# Reshaping a nanobody against a Corynebacterium flavodoxin domain

The nanobody covers a surface made of a largely nonpolar helix face, a neighbouring loop and a nearby arginine. That surface belongs to a flavodoxin domain-containing protein from Corynebacterium. Every structure and binding effect described here is a computer prediction, with no measurement behind it.

Target sequence: MSDYIVAFESAYGSTKQYAESLAQRLGVDALNFEQACAELAANPTAAIVVLSFVHGPSHPGAKFITDTDLSGHRVALCTVGMTLDDVVQKKDGAARSLGNKADDVTRFYLPGRLNYSELSTAHRTTMWTIVNMLKAKPLKNDNDKMMINTFDTDVDRVDESRLDAVEEWARGL

Starting nanobody: QVQLQESGGGLVQAGGSLRLSCAASGNIEDLEFMGWYRQAPGKEREFVAAIDTDGITAYADSVKGRFTISRDNAKNTVYLQMNSLKPEDTAVYYCASLEEGYWGQGTQVTVSS

Predicted complex (target, then binder):
């Protein structure tokens, strides 16, 4: 029986990278959500770390947590995304997605990777509109500047040292 | 996932007004940037107006002073008030959530001379 479950959605990208690195630290395999459900049934007291990438209102990891009976498990949610830390601290979008489970779920934010070169022409058009609106703002915060400066580029902000706190949490501090 | 549904299009004479609505199926507070684009026959889709959650707006030069974008977070709805309509405004109008790249199906606006 494993003391740890590492579950993620997305077979590729920065979420997979973080999930595999964390799983290696903990001596387990990184599992998709279906595999994680099977492991939860076999390990009724394991700590579970759920990771998903968020770009917009959908939070697959939060949905997994709300849809699954996690009674008896310690639960953490790692949100992977492109938003800067100071903006994330002001907005707790993961808490909104978790609803009434938010108080029972420890939350981490991990900076991710976004490849603009893979966006559709229509999506790039909408991002260009955002950049032009942000350029017109008289006072720009750091997230505004980051979006302006990284527009139309492939951006990799993955920082594996951010997993140190997640590992400490999983192990019981 | 967010679904966007436009409504309020139709036929109107030049000089008239229409109000377009865009209903979002998700929590619009998570949709920081919302906007309207349009596509006339044989032309590329073009920007019309955008609004963020703080109420900062942007408009295409061709519609400034005639069109007003607004949002009502309680109703999960974005509006486009179109006044002093011209035949050149004839197009399919699309609502979009800009950061996420979601688009509605479009609503036809036809302005007769």
């Amino acid at each position: 029986m494993s003391d740890y479950i590492v579950a993620f959605e997305s077979a590729y990208g920065s979420t997979k990278q973080y999930a595999e690195s964390l799983a290696q630290r903990l001596g387990v395999d990184a599992l998709n959500f279906e595999q994680a459900c099977a492991e939860l049934a076999a390990n009724p007291t394991a700590a579970i770390v759920v990771l998903s990438f968020v770009h917009g209102p959908s939070h697959p990891g939060a949905k997994f947590i709300t849809d699954t009976d996690l009674s008896g498990h310690r639960v953490a949610l790692c949100t992977v995304g492109m938003t800067l830390d100071d903006v994330v601290q002001k907005k707790d979008g993961a808490a909104r997605s978790l609803g009434n489970k938010a108080d029972d779920v420890t939350r981490f934010y991990l900076p991710g990777r976004l490849n603009y070169s893979e966006l559709s022409t229509a999506h790039r058009t909408t991002m260009w509109t955002i950049v032009n609106m942000l350029k017109a703002k008289p006072l720009k915060n750091d997230n505004d500047k980051m979006m302006i400066n990284t527009f139309d580029t492939d951006v990799d902000r993955v920082d594996e040292s951010r997993l140190d706190a997640v590992e400490e949490w999983a192990r019981g501090l | 996932q967010v679904q966007l549904q436009e409504s309020g299009g139709g036929l109107v004479q030049a000089g008239g007004s229409l109000r377009l609505s865009c209903a979002a199926s998700g929590n619009i507070e998570d949709l920081e940037f919302m906007g309207w684009y349009r596509q006339a026959p044989g032309k590329e889709r073009e920007f019309v107006a955008a609004i963020d959650t703080d109420g900062i707006t942007a408009y295409a030069d061709s519609v400034k002073g005639r069109f007003t974008i607004s949002r009502d977070n309680a109703k999960n709805t974005v509006y486009l008030q179109m006044n002093s309509l011209k035949p050149e405004d004839t197009a399919v109008y699309y609502c979009a959530s800009l950061e996420e790249g979601y688009w509605g199906q479009g609503t036809q606006v036809t302005v007769s001379s």

Numbering runs sequentially along each chain and follows no antibody scheme. At the start, binder F33, Y37, F47, A50, L98 and W103 cover the target helix bearing T126, T129, I130, M133 and L134. The binder's CDR1 and CDR3 loops meet the target loop around P57, and binder D30 forms a salt bridge with target R96. Each variant is built on the running best and compared with it, and all mutations are in the binder.

## N27Q and G101S

Does combining N27Q and G101S strengthen or weaken the complex?

It is predicted to weaken it. Binder N27 in CDR1 only grazes target R96, and G101 in CDR3 lies lightly against target H123 and T126. Both replacements add bulk, and serine restricts a backbone that glycine leaves flexible. The variant has no reliable modelled pose, so the cause is unclear. The starting design stays.

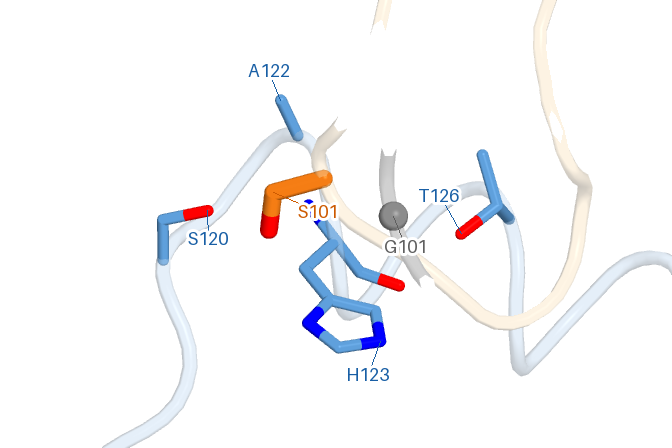
G101S is overlaid on the earlier pose near target A122, H123 and T126, with the old side chain gray, the new one orange and target residues blue. Each close-up shows one of several predicted models, with close polar atoms joined by dashes; some don't hold up in repeat predictions, and the text doesn't count them.

## D30H and E100Q

After D30H and E100Q, does binding go up, go down or stay level?

Predicted binding goes down. Binder D30 rests on target P57 and pairs with R96, while E100 in CDR3 lies against target G56 and P57. Two negative charges disappear, and histidine cannot reproduce the salt bridge. With no dependable pose, neither mutation can be singled out, and both are dropped.

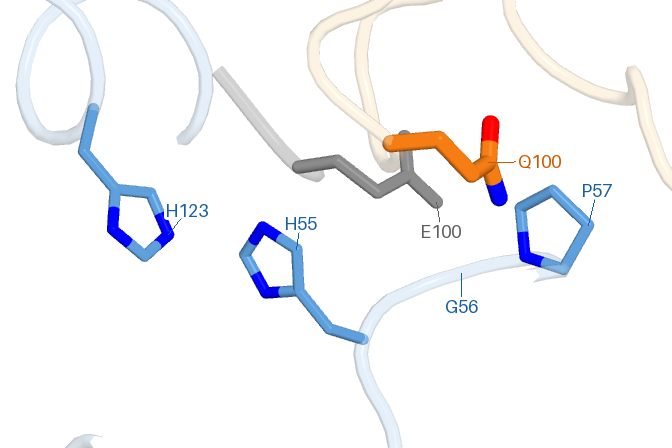
E100Q is shown with target H55, G56, P57 and H123.

## F33L and L98Y

How does predicted affinity change with F33L and L98Y?

It falls. Binder F33 in CDR1 covers target I130, M133 and L134. L98 in CDR3 sits against target T126, T129 and I130, and its backbone hydrogen-bonds to T126. Shrinking one side chain and enlarging the other may spoil the fit to the helix, although no trustworthy pose confirms this. The starting design remains the running best.

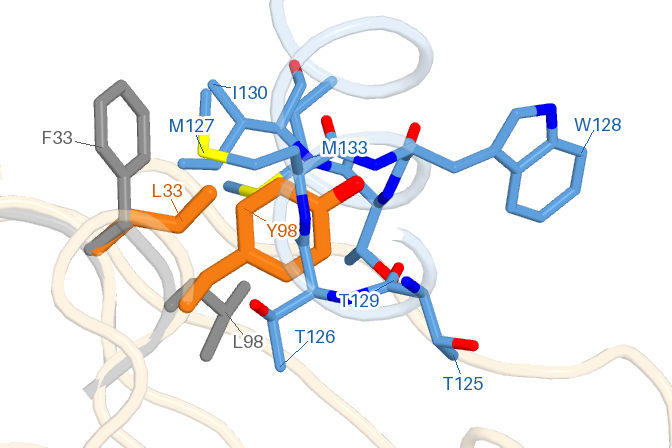
L98Y and F33L are overlaid on the earlier pose beside target T126, T129, I130 and M133.

## D30N and S97Q

Following D30N and S97Q, how does the binder compare with the running best?

It is predicted to bind better. Binder N30 trades the salt bridge with target R96 for a hydrogen bond and no longer rests on P57. In CDR3, where serine made no steady contact, the longer Q97 reaches target P57. The pose shifts, bringing binder N27 against target K63 and letting E100 hydrogen-bond to target S58.

The salt bridge therefore seems dispensable, though the gain cannot be divided between the mutations. Both are carried forward.

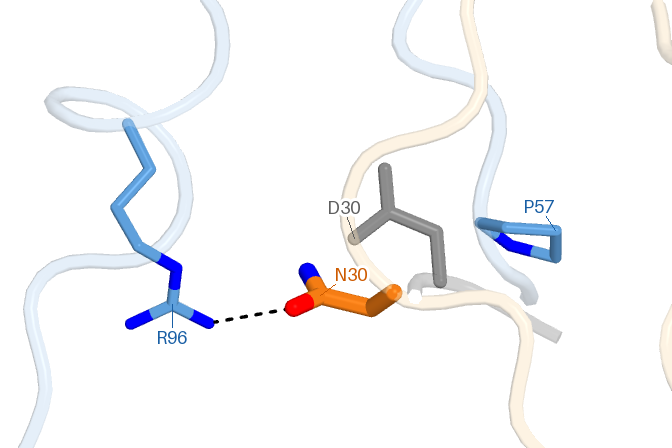
D30N is shown with target P57 and R96.

## A58S and Q97N

Do A58S and Q97N make the complex stronger or weaker?

They make it much weaker in the prediction. Binder A58 in CDR2 just brushes target M133, and serine puts a polar hydroxyl beside that greasy side chain. Asparagine shortens the residue that rests on target P57. Either could matter, but the variant yields no convincing pose and is set aside.

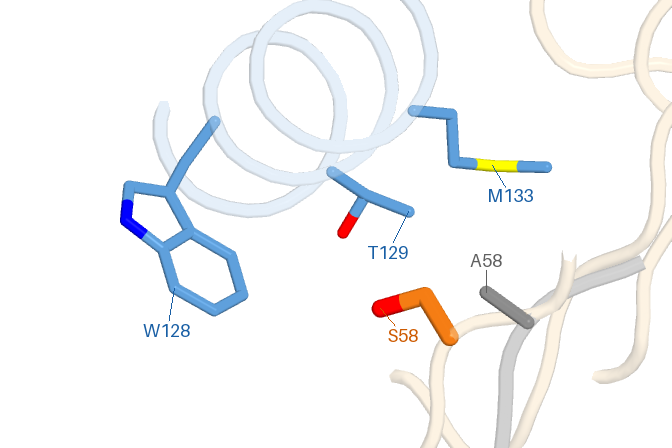
A58S is shown with target W128, T129 and M133.

## E29R and E100R

With E29R and E100R in place, which way does binding move?

Predicted binding goes sharply down. Binder E29 in CDR1 lies against target R96, so an arginine there could be repelled. E100 touches target G56 and P57 and hydrogen-bonds to both the backbone and side chain of S58, an arrangement arginine is unlikely to copy. These are inferences, since no pose is well supported. Neither charge reversal is kept.

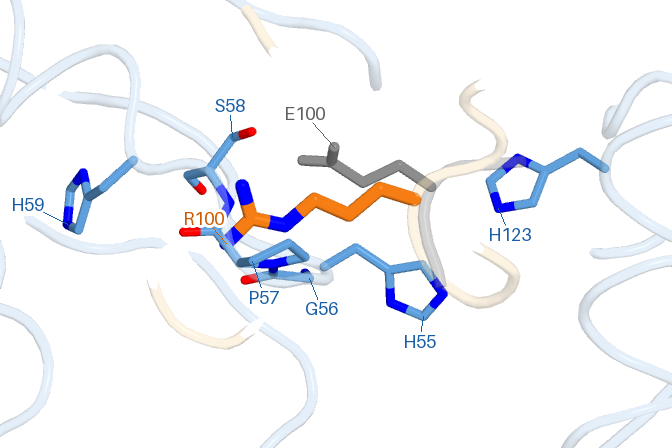
E100R is overlaid on the earlier pose near target G56, P57, S58 and H59.

## N27G and E29Y

What happens to predicted affinity with N27G and E29Y?

It rises greatly. Where glutamate lay against target R96, binder Y29 nestles among target V54, S58, H59, T79, G93 and A94. Its backbone hydrogen-bonds to the backbone of target P57 and to target S97. G27 gives up asparagine's hydrogen bond to the target H59 backbone and its contact with K63, keeping only light touches.

Binder I28 now meets target R96 and S97, and V2 meets S58. Some contacts go, including the hydrogen bond from binder E100 to target S58. The aromatic ring plausibly fills a pocket while glycine lets CDR1 settle around it, though neither is tested alone. This variant becomes the running best.

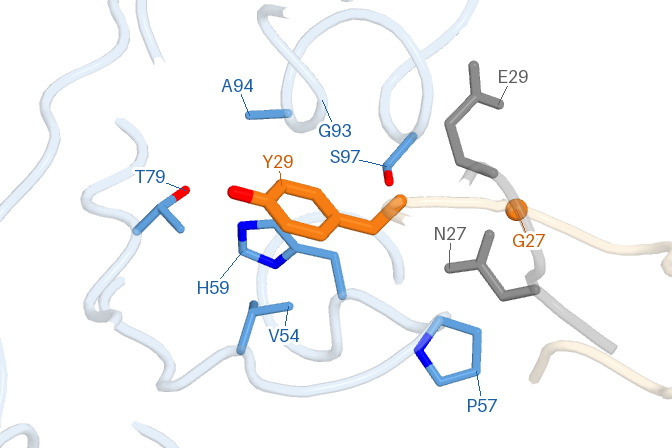
E29Y and N27G are shown with target V54, P57, H59, T79, G93, A94 and S97.

## I56W and Q97N

How does a binder carrying I56W and Q97N measure up to the running best?

It is predicted to bind comparably. In CDR2, I56 hardly reaches target M133, whereas W56 hydrogen-bonds to its backbone and spreads over M133, A136, K137 and P138. Binder D52 also gains a salt bridge with target K137. N97 keeps glutamine's contact with target P57 but loses G56.

The added contacts bring no net gain, perhaps because losses offset them. Q97N is tolerable in this setting, which hints that A58S contributed to the earlier drop. The running best is unchanged.

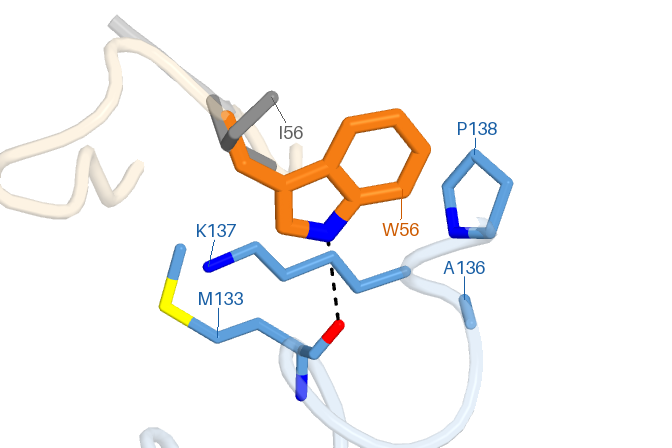
I56W is shown with target M133, A136, K137 and P138.

## Y29E and Q97S

Is the complex strengthened or weakened by Y29E and Q97S?

It is greatly weakened in the prediction. Both mutations restore starting residues, and neither holds a steady contact. Binder position 29 leaves the pocket, position 97 leaves target G56 and P57, and binder V2 and I28 lose contacts too. G27 and N30 are still present, so they appear insufficient to sustain the improvement. The variant is discarded.

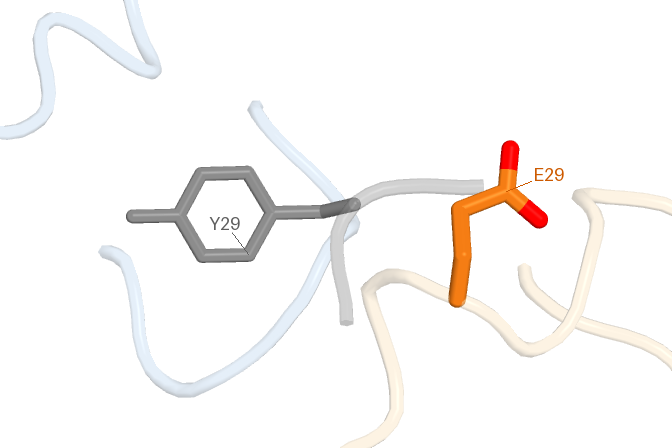
Y29E is shown with the old binder overlaid on the new pose and no target residue near enough to draw.

## E100L and Y102F

Once E100L and Y102F are made, does binding rise, fall or hold?

Predicted binding falls. In CDR3, L100 touches target H55 where glutamate touched G56, and F102 rests on target P57 just as tyrosine did. Binder V2 loses its backbone hydrogen bond to target S58. These modest changes do not clearly explain the drop, but a greasier CDR3 brings no benefit here. Neither mutation is retained.

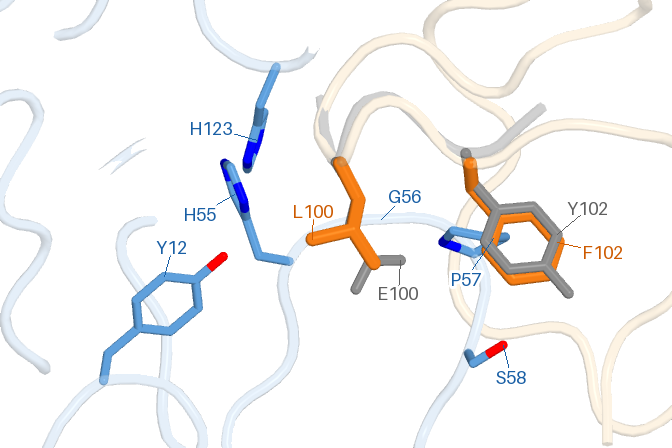
E100L and Y102F are shown with target H55, G56, P57 and S58.

## G27E and E100Y

What effect do G27E and E100Y have on predicted affinity?

It falls steeply. Unlike the lightly touching glycine, binder E27 leans on target K63, but it also brings its negative charge close to target D67. Y100 adds target H55 to the existing G56 contact. Meanwhile, the backbone hydrogen bonds from binder Y29 to target S97 and from V2 to target S58 vanish. Repulsion and a disturbed CDR1 may outweigh the added packing. The running best stands.

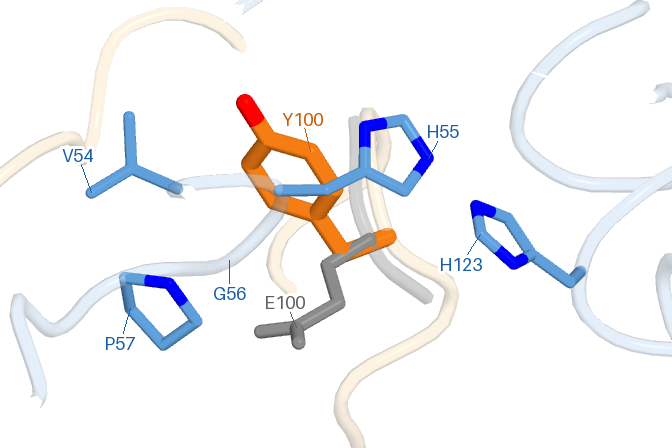
E100Y is shown with target V54, H55, G56 and P57.

## Y29D and G101R

With Y29D and G101R, how does the binder fare against the running best?

It is predicted to bind far worse. Aspartate is short and charged, a poor substitute for the ring between target V54, T79 and A94. Arginine adds bulk where binder G101 skims target H123 and T126. No reliable pose emerges to separate these effects, and both mutations are rejected.

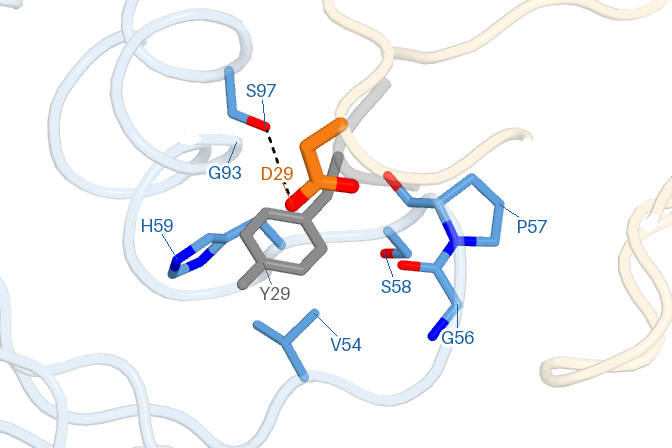
Y29D is shown with target V54, P57, S58, H59, G93 and S97.

## E32Y and D52W

Do E32Y and D52W tighten or loosen the complex?

They are predicted to loosen it severely. Binder E32 in CDR1 forms a salt bridge with target K91, and D52 in CDR2 lies at the edge of target M133 and K137. Swapping both acids for large aromatics probably sacrifices favorable charge near these lysines and may crowd the interface. The pose is too uncertain to tell, and the variant is left behind.

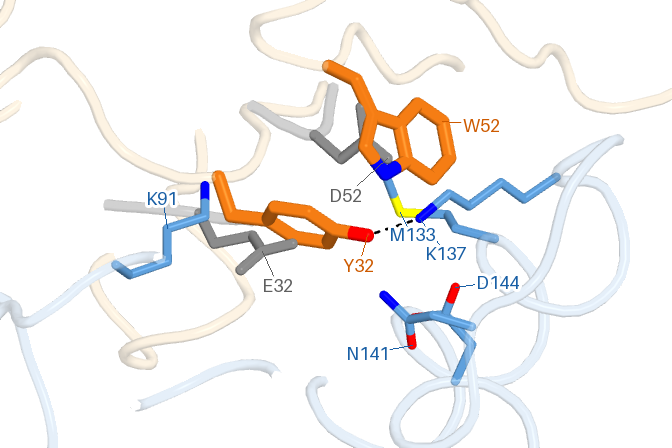
D52W and E32Y are shown with target K91, M133, K137 and D144.

## Y29H and I51F

After Y29H and I51F, where does binding go?

Predicted binding goes far down. Binder H29 only brushes target P57 and S97, abandoning the pocket, and V2 loses its hold on target P57 and S58. In CDR2, F51 is as marginal against target M133 as isoleucine was. A new salt bridge from binder D54 to target K137 does not compensate. Histidine's smaller, more polar ring seems the likelier cause, and neither mutation is kept.

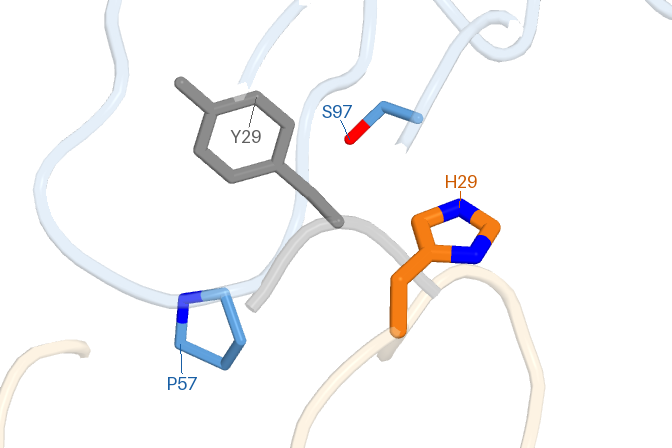
Y29H is shown near target P57 and S97, with the old binder overlaid on the new pose.

## L98I and E99W

How does predicted affinity respond to L98I and E99W?

It drops heavily. Binder L98 fits against target T126, T129 and I130, while E99 touches I130 and hydrogen-bonds through its backbone to target H55 and H123. A side chain branched nearer the backbone, next to a bulky tryptophan, could distort this stretch of CDR3. No credible pose is available to check that, and the running best stays.

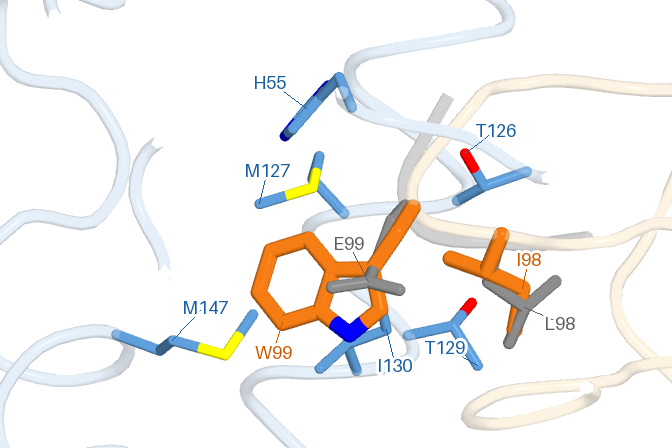
E99W and L98I are overlaid on the earlier pose near target H55, T126, T129 and I130.

## What the target asks of a binder

The overall best design carries N27G, E29Y, D30N and S97Q. It is predicted to bind far better than the start, with moderate confidence in its modelled interface.

Final nanobody: QVQLQESGGGLVQAGGSLRLSCAASGGIYNLEFMGWYRQAPGKEREFVAAIDTDGITAYADSVKGRFTISRDNAKNTVYLQMNSLKPEDTAVYYCAQLEEGYWGQGTQVTVSS

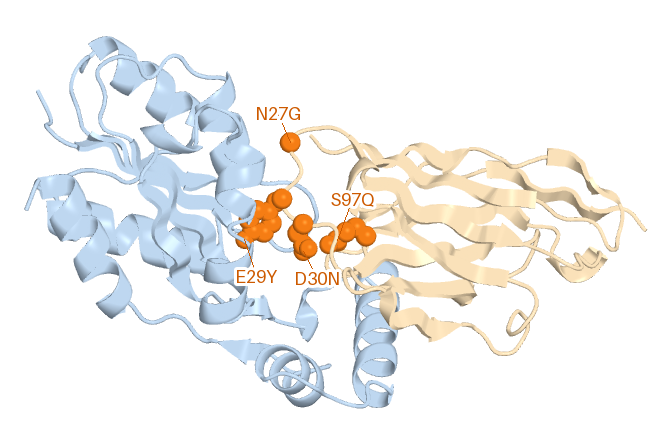
The final complex has the target in pale blue, the binder in pale orange and the side chains that differ from the start as orange spheres.

Mutations always come in pairs here, so single-position preferences are inferences. The predictions most clearly favor tyrosine at binder position 29, in the pocket lined by target V54, H59, T79, G93 and A94. Variants replacing it with glutamate, aspartate or histidine all fare far worse. They also favor a flexible glycine at 27, asparagine at 30, and an amide side chain at 97 that reaches target P57.

On the target helix, the predictions favor keeping the nonpolar binder residues F33 and L98, supported by Y37, F47, A50 and W103. They also favor keeping binder E32 opposite target K91, along with E99, E100 and a small G101 in CDR3. They argue against an acid near target D67, arginines at binder positions 29, 100 and 101, and aromatic bulk added merely to make more contacts.